The target is a bacterial acylphosphatase.

Target sequence: MAVKRAHLWIEGRVQGVFYRAWTRQMATGLGLKGWVKNLPDGRVEAVFEGPEEKVQEAIKHCWQGPPAARVTDIDIQWEEPEGDYKGFEIRYY

Starting nanobody, numbered sequentially along the chain: QLQLVESGGGLVQAGGSMRLSCAASRNIDDYEMGWHRQAPGKQRELVAKIAASNTDYADSVKGRFTISRDNTKNTVYLQMNSLKVEDTAVYYCAATDMLTRDRYWGQGTQVTVSS

The two are predicted to dock like this:
Amino acid sequence: MAVKRAHLWIEGRVQGVFYRAWTRQMATGLGLKGWVKNLPDGRVEAVFEGPEEKVQEAIKHCWQGPPAARVTDIDIQWEEPEGDYKGFEIRYY
Amino acid sequence: QLQLVESGGGLVQAGGSMRLSCAASRNIDDYEMGWHRQAPGKQRELVAKIAASNTDYADSVKGRFTISRDNTKNTVYLQMNSLKVEDTAVYYCAATDMLTRDRYWGQGTQVTVSS
Repeated sequence: MAVKRAHLWIEGRVQGVFYRAWTRQMATGLGLKGWVKNLPDGRVEAVFEGPEEKVQEAIKHCWQGPPAARVTDIDIQWEEPEGDYKGFEIRYY
Repeated sequence: QLQLVESGGGLVQAGGSMRLSCAASRNIDDYEMGWHRQAPGKQRELVAKIAASNTDYADSVKGRFTISRDNTKNTVYLQMNSLKVEDTAVYYCAATDMLTRDRYWGQGTQVTVSS
């Protein structure tokens, strides 16, 4: 199974709606590593690293988000895996 | 390749209703689906879109138009109520792959609202 890294920028009503906590729970349940954080411009930034099919599933879940979210766009960049994440964490900077 | 075929357009009086359909050539579960429109001399604009269960509408159509999808029929609908002359345009179905961001367009269907 190929390990992949996806870097996402998520737009919409995605801050103040428990998006980061939901993302950590979702990614942990898929066995993915990486992080999620709020950006100053109102977007959510996330990195998922793990088996390709699980990363793809996480991206699809991000389009739904938690009930209070309204996702309007996701920009996706595939990157080389770094391999050093121990789990999935929320970053505050 | 994903192919999209719109139907249901035509002539309708202001205040009337019309339902557009968009048949996709394959499963649409992993696509953001949408309707755009282009009036003469104007740029194509988003009317409505749906991704998973998230819907979004242009302000000019909120409360009057409803987007829906039936994934078992690979079909997306636009229910248009309380139509106005300014709703006159060619309406295009669009699909955007959630993973690749590749976008596919239908050929469009004309909607003409007469006063």

The structures and binding outcomes described here are computed predictions, and none has been measured.

## Design 1: E32N and M98A

Our model estimates that E32N and M98A together diminish binding, so we keep the starting design. The binder's Glu32 in CDR1 and Met98 in CDR3 both lie against the target's helical Trp63, and Met98 also hydrogen bonds to it through the backbone. The variant has no reliable pose. Reduced packing around the indole is a plausible cause, though we cannot apportion it between the edits.

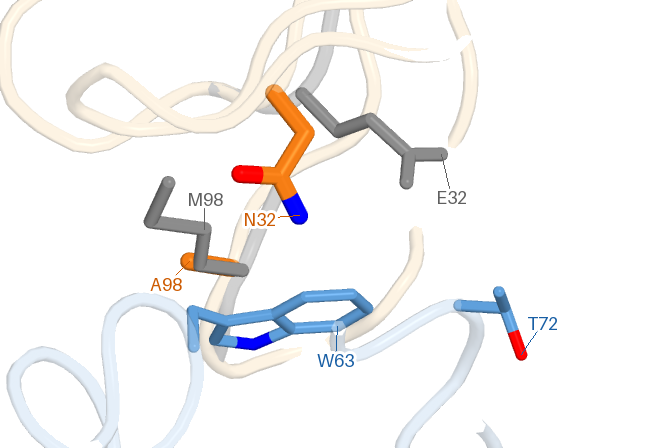
E32N and M98A beside target Trp63 and Thr72, with old side chains in gray, new ones in orange and target residues in blue. In every panel, a dashed line is a polar contact in that particular model; a bond that most other predictions lack is treated as absent in the text.

## Design 2: E32L

The interaction made by the E32L variant keeps roughly the predicted strength of the starting design, and the edit is not carried forward. Leucine rests on target Trp63 as glutamate does, suggesting that this contact needs no charge. Elsewhere, binder Ala52 loses its packing against target Gln64, and binder Arg101 against Trp63, at no evident net cost.

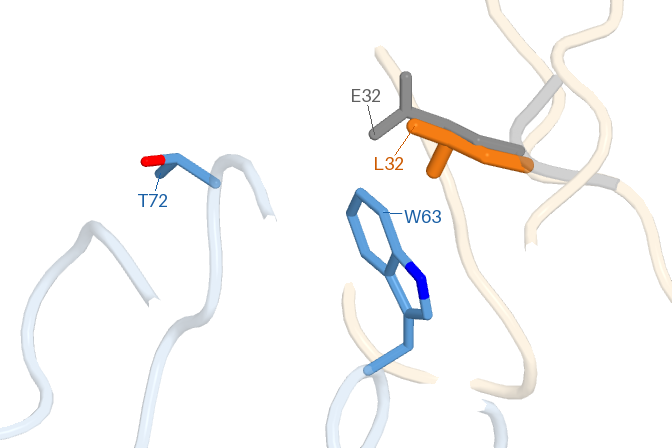
E32L with target Trp63 and Thr72.

## Design 3: A52S

With A52S, the binder's predicted affinity slips, and alanine stays. Ala52 in CDR2 sits against target Gln64, whereas the serine variant cannot be placed with confidence. The added hydroxyl may crowd the contact or shed water without finding a hydrogen-bond partner.

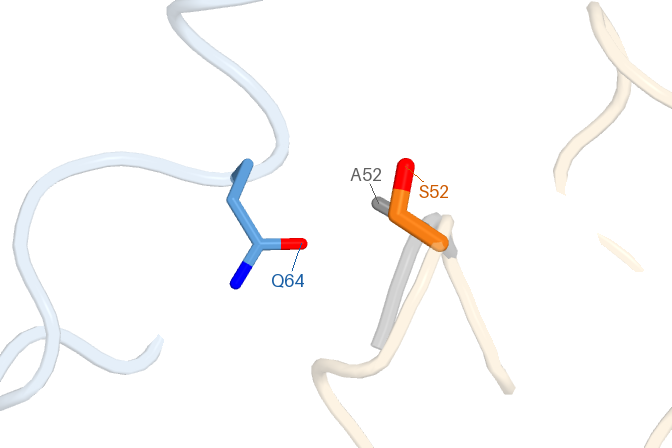
A52S beside target Gln64.

## Design 4: L99K

The L99K variant is expected to lose affinity and is set aside. Leu99 in CDR3 lies across Gln56, Ile59 and Lys60 on the target's helix. No dependable pose emerges with lysine, which probably suffers from bringing a positive charge to a nonpolar contact beside the target's own lysine.

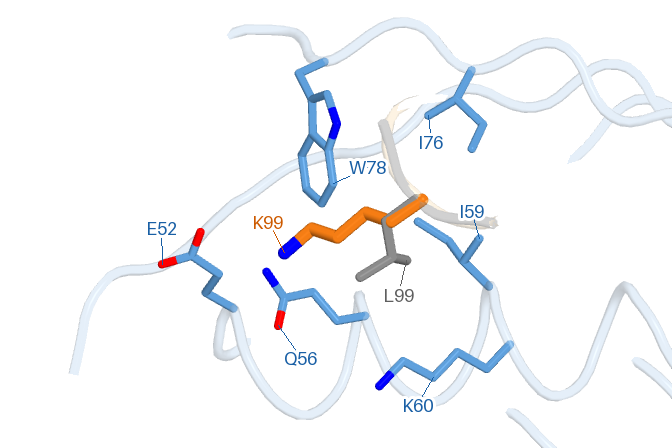
L99K laid onto the earlier design's pose, with target Gln56, Ile59, Lys60 and their neighbours.

## Design 5: D56M

The D56M variant is predicted to bind better and becomes the best design so far. Asp56 in CDR2 only grazes target Arg70 and Thr72, while methionine settles against Thr72 on the strand. A flexible, nonpolar side chain seems to gain more from the threonine's surface than aspartate does from the nearby arginine.

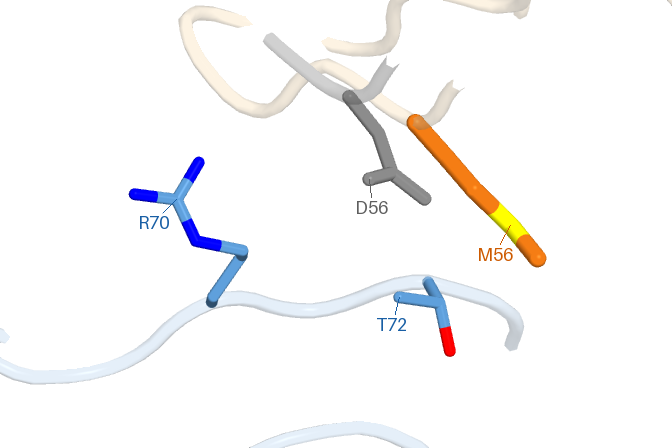
D56M with target Arg70 and Thr72.

## Design 6: A52E

Our model estimates that A52E sharply diminishes binding relative to the D56M design, which we retain. Binder Ala52 meets target Gln64 with only a methyl group for a side chain, and the glutamate variant has no convincing placement. There is probably little room here for a long, charged residue.

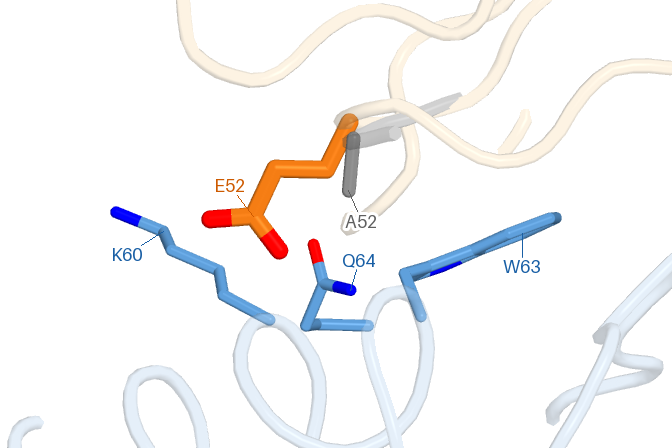
A52E superimposed on the earlier design's pose, near target Lys60, Trp63 and Gln64.

## Design 7: L99K alongside Met56

The L99K variant, now carrying Met56, loses a great deal of predicted strength against the best design so far and is dropped. Binder Leu99 contacts target Gln56, Ile59 and Lys60, and lysine again leaves the pose uncertain. The gain in CDR2 apparently cannot offset a charge at this patch.

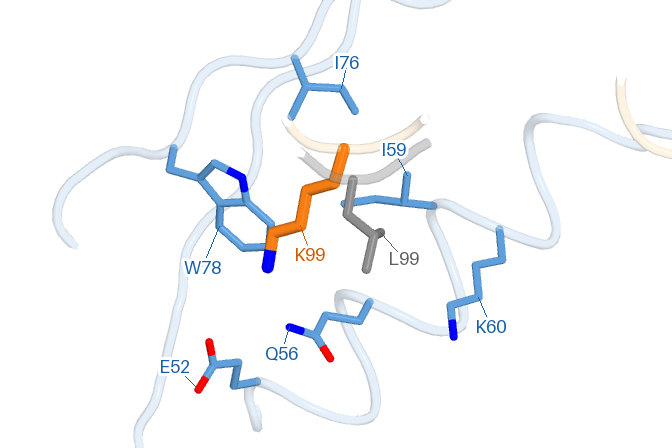
L99K laid onto the D56M design's pose, with target Gln56, Ile59, Lys60 and their neighbours.

## Design 8: M98L

With M98L, predicted affinity climbs, and Leu98 joins Met56 in the best design so far. Leucine preserves both the packing and the backbone hydrogen bond with target Trp63. Being less flexible than methionine, it may pay less to settle on the indole.

Two other things change: binder Glu32 is no longer close to the like-charged target Asp73, and binder Arg101 loses its hydrogen bond to the backbone of target Ile74. Relief of that charge repulsion could also contribute to the gain.

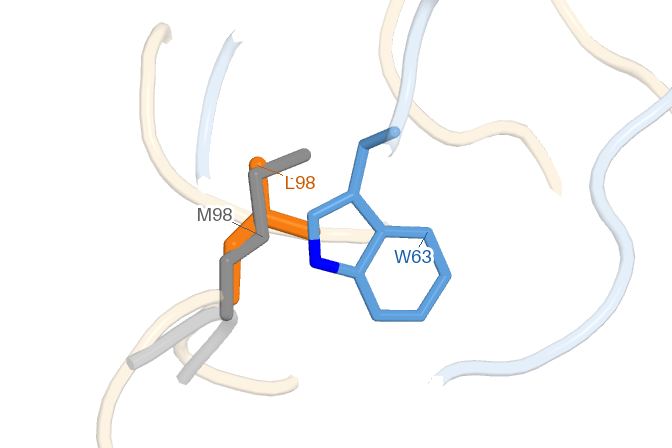
M98L against target Trp63.

## Design 9: A51P

The A51P variant is expected to lose much of its affinity, so alanine stays. Ala51 in CDR2 touches target Trp63, and with proline no trustworthy pose is found. Proline restricts the backbone and removes an amide hydrogen, which could distort a loop that makes several neighbouring contacts.

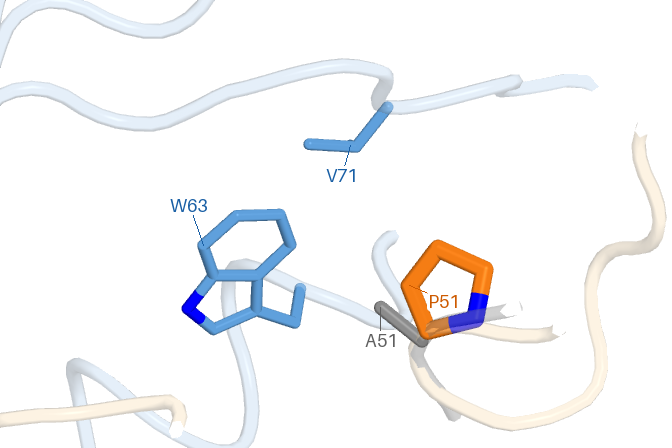
A51P with target Trp63 and Val71.

## Design 10: D30I

The D30I variant binds far worse in the prediction and is discarded. Asp30 in CDR1 lies against target Lys60 and forms a salt bridge with it. The variant's pose is unresolved, but isoleucine cannot supply that charge pairing, which likely explains the loss.

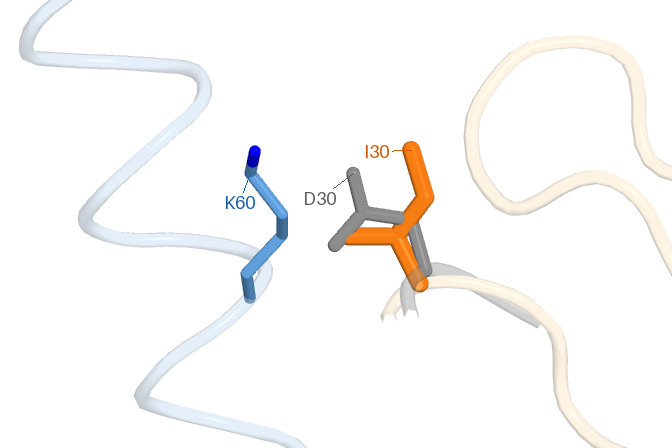
D30I superimposed on the earlier design's pose, beside target Lys60.

## Design 11: A52H

Our model estimates that A52H greatly diminishes binding, and we again keep alanine. The contact between binder Ala52 and target Gln64 gives way to a complex with no reliable arrangement. Serine, glutamate and histidine differ in chemistry but are all larger and more polar than alanine, so this site appears to favor a small, nonpolar residue.

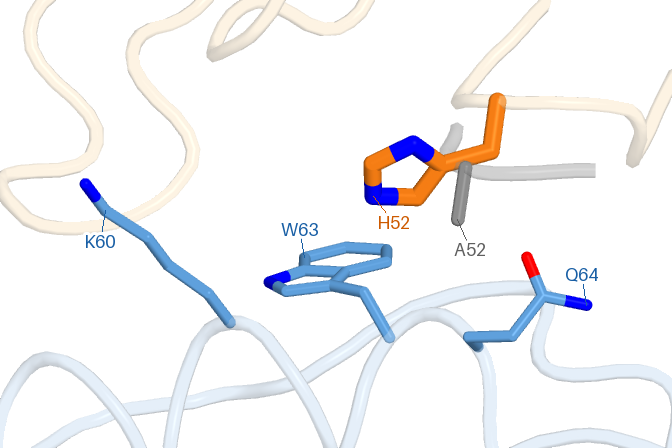
A52H near target Lys60, Trp63 and Gln64.

## Design 12: L98D

The interaction made by the L98D variant is computed to be much weaker than that of the best design so far, so leucine remains. Binder Leu98 packs against target Trp63 and makes a backbone hydrogen bond to it, while the aspartate variant cannot be confidently positioned. Aspartate is similarly branched, which points to its charge as a poor match for the indole.

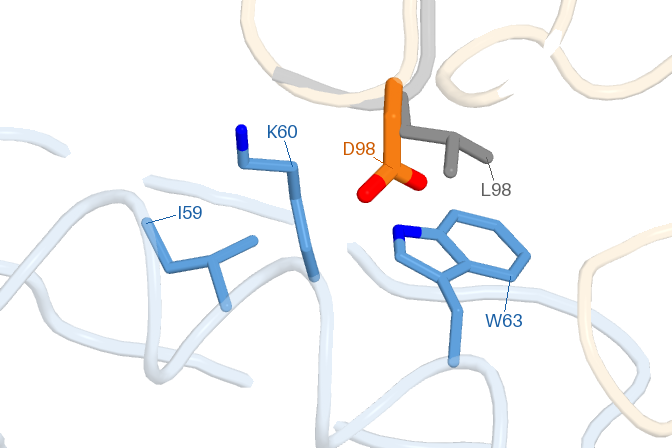
L98D laid onto the earlier design's pose, with target Ile59, Lys60 and Trp63.

## Design 13: M56Y

With M56Y, modelled affinity slips, and methionine is retained. Binder Met56 rests on target Thr72, but tyrosine only brushes Arg70 and Thr72, much as aspartate does. Bulk alone seems insufficient, perhaps because a rigid ring cannot follow the surface as methionine can.

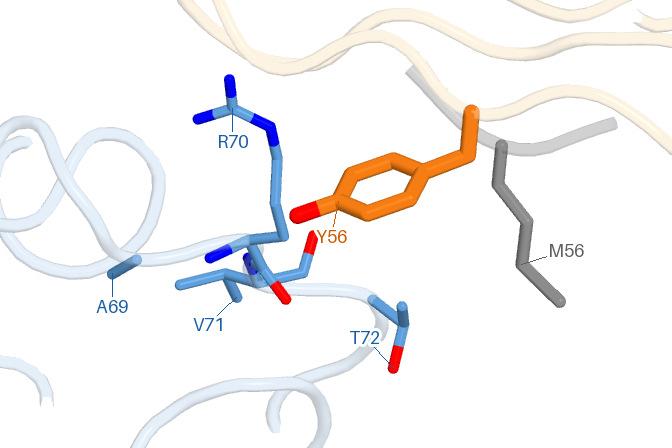
M56Y with target Ala69, Arg70, Val71 and Thr72.

## Design 14: D30E

The D30E variant is predicted to lose affinity, so aspartate stays. Binder Glu30 keeps both the packing and the salt bridge with target Lys60, and the contacts therefore do not explain the result. The cost of ordering a longer side chain is one possibility.

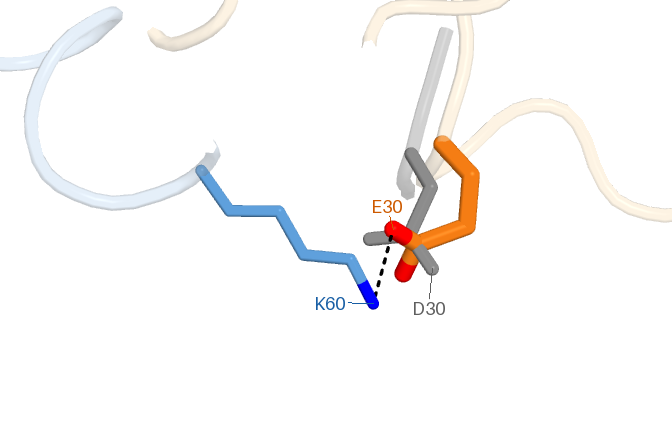
D30E beside target Lys60.

## Design 15: L99V and R101K

The variant with L99V and R101K is predicted to bind better, and both edits enter the best design so far. In CDR3, Val99 keeps leucine's contacts with target Gln56, Ile59 and Lys60. Binder Lys101 retains arginine's salt bridge to target Asp73 and gives up the contact with Trp63, while gaining a hydrogen bond to the Ile74 backbone and packing against Ile76. Meanwhile, binder Asn54 loses its hydrogen bond to the backbone of target Gln64.

Closer engagement of the target's strand may account for the gain, but neither edit is tested alone, so neither can take the credit.

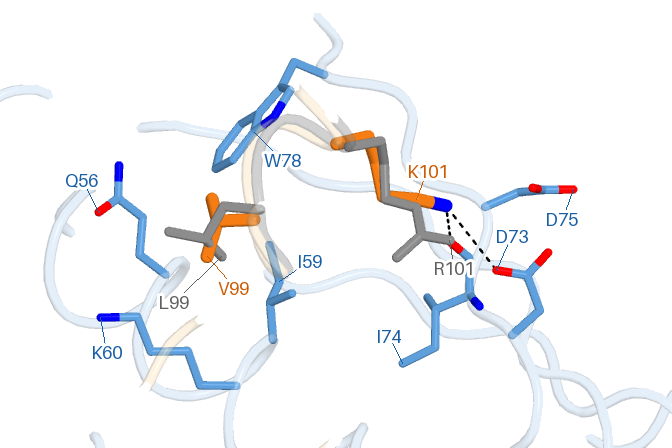
L99V and R101K with target residues including Gln56, Ile59, Lys60, Asp73 and Ile74.

## Design 16: S53R and K101V

Our model estimates that S53R and K101V together severely diminish binding, and neither is kept. Ser53 in CDR2 hydrogen bonds to target Gln64 through both backbone and side chain. Arginine instead lies against Gln64 and bonds to the target backbone at Gln64, Gly65 and Pro66. Binder Val101 loses the salt bridge to target Asp73 and the hydrogen bond to Ile74, and scarcely reaches Ile76. Losing this hold on the strand is a plausible cause, though the arginine may carry its own cost.

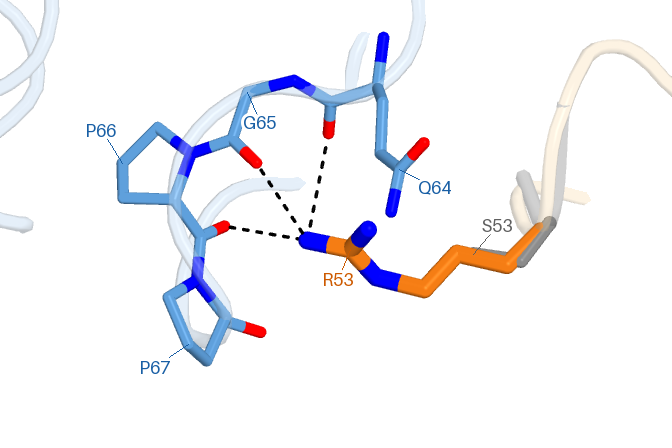
S53R with target Gln64, Gly65, Pro66 and Pro67.

## The best design overall

Design 15 is the best of the series, carrying D56M, M98L, L99V and R101K. It is predicted to bind far better than the starting nanobody, with moderate confidence in the modelled interface.

Final sequence: QLQLVESGGGLVQAGGSMRLSCAASRNIDDYEMGWHRQAPGKQRELVAKIAASNTMYADSVKGRFTISRDNTKNTVYLQMNSLKVEDTAVYYCAATDLVTKDRYWGQGTQVTVSS

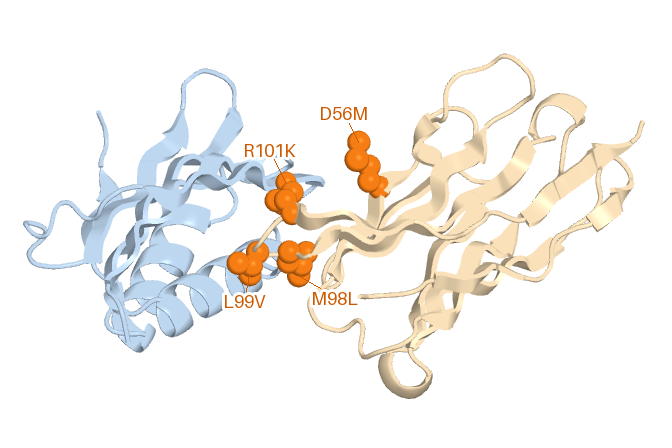
The whole final complex, with the target in pale blue, the binder in pale orange and the side chains that differ from the start as orange spheres.

## What this target wants from a binder

Along the target's helix, the predictions favor compact, nonpolar side chains: binder Ala51 and Leu98 against Trp63, Ala52 against Gln64, and an aliphatic residue such as Val99 against Gln56, Ile59 and Lys60. On the target's strand, they favor a flexible, nonpolar methionine at binder position 56, resting on Thr72.

They also favor complementary charges. Binder Asp30 pairs with target Lys60 and is preferred to glutamate, while binder Lys101 pairs with target Asp73 and also reaches Ile74 and Ile76. In CDR2, Lys49, Ser53, Asn54 and Thr55 add modelled hydrogen bonds to target Thr72, Gln64, Trp63 and Arg70, respectively, although none is varied alone.

On the binder, the predictions argue against proline at 51, larger or more polar residues at 52, aspartate or tyrosine at 56, charge at 98 or 99, and removing the acid at 30. Giving up the long, basic side chain at 101 also looks risky, though that inference rests on a paired edit.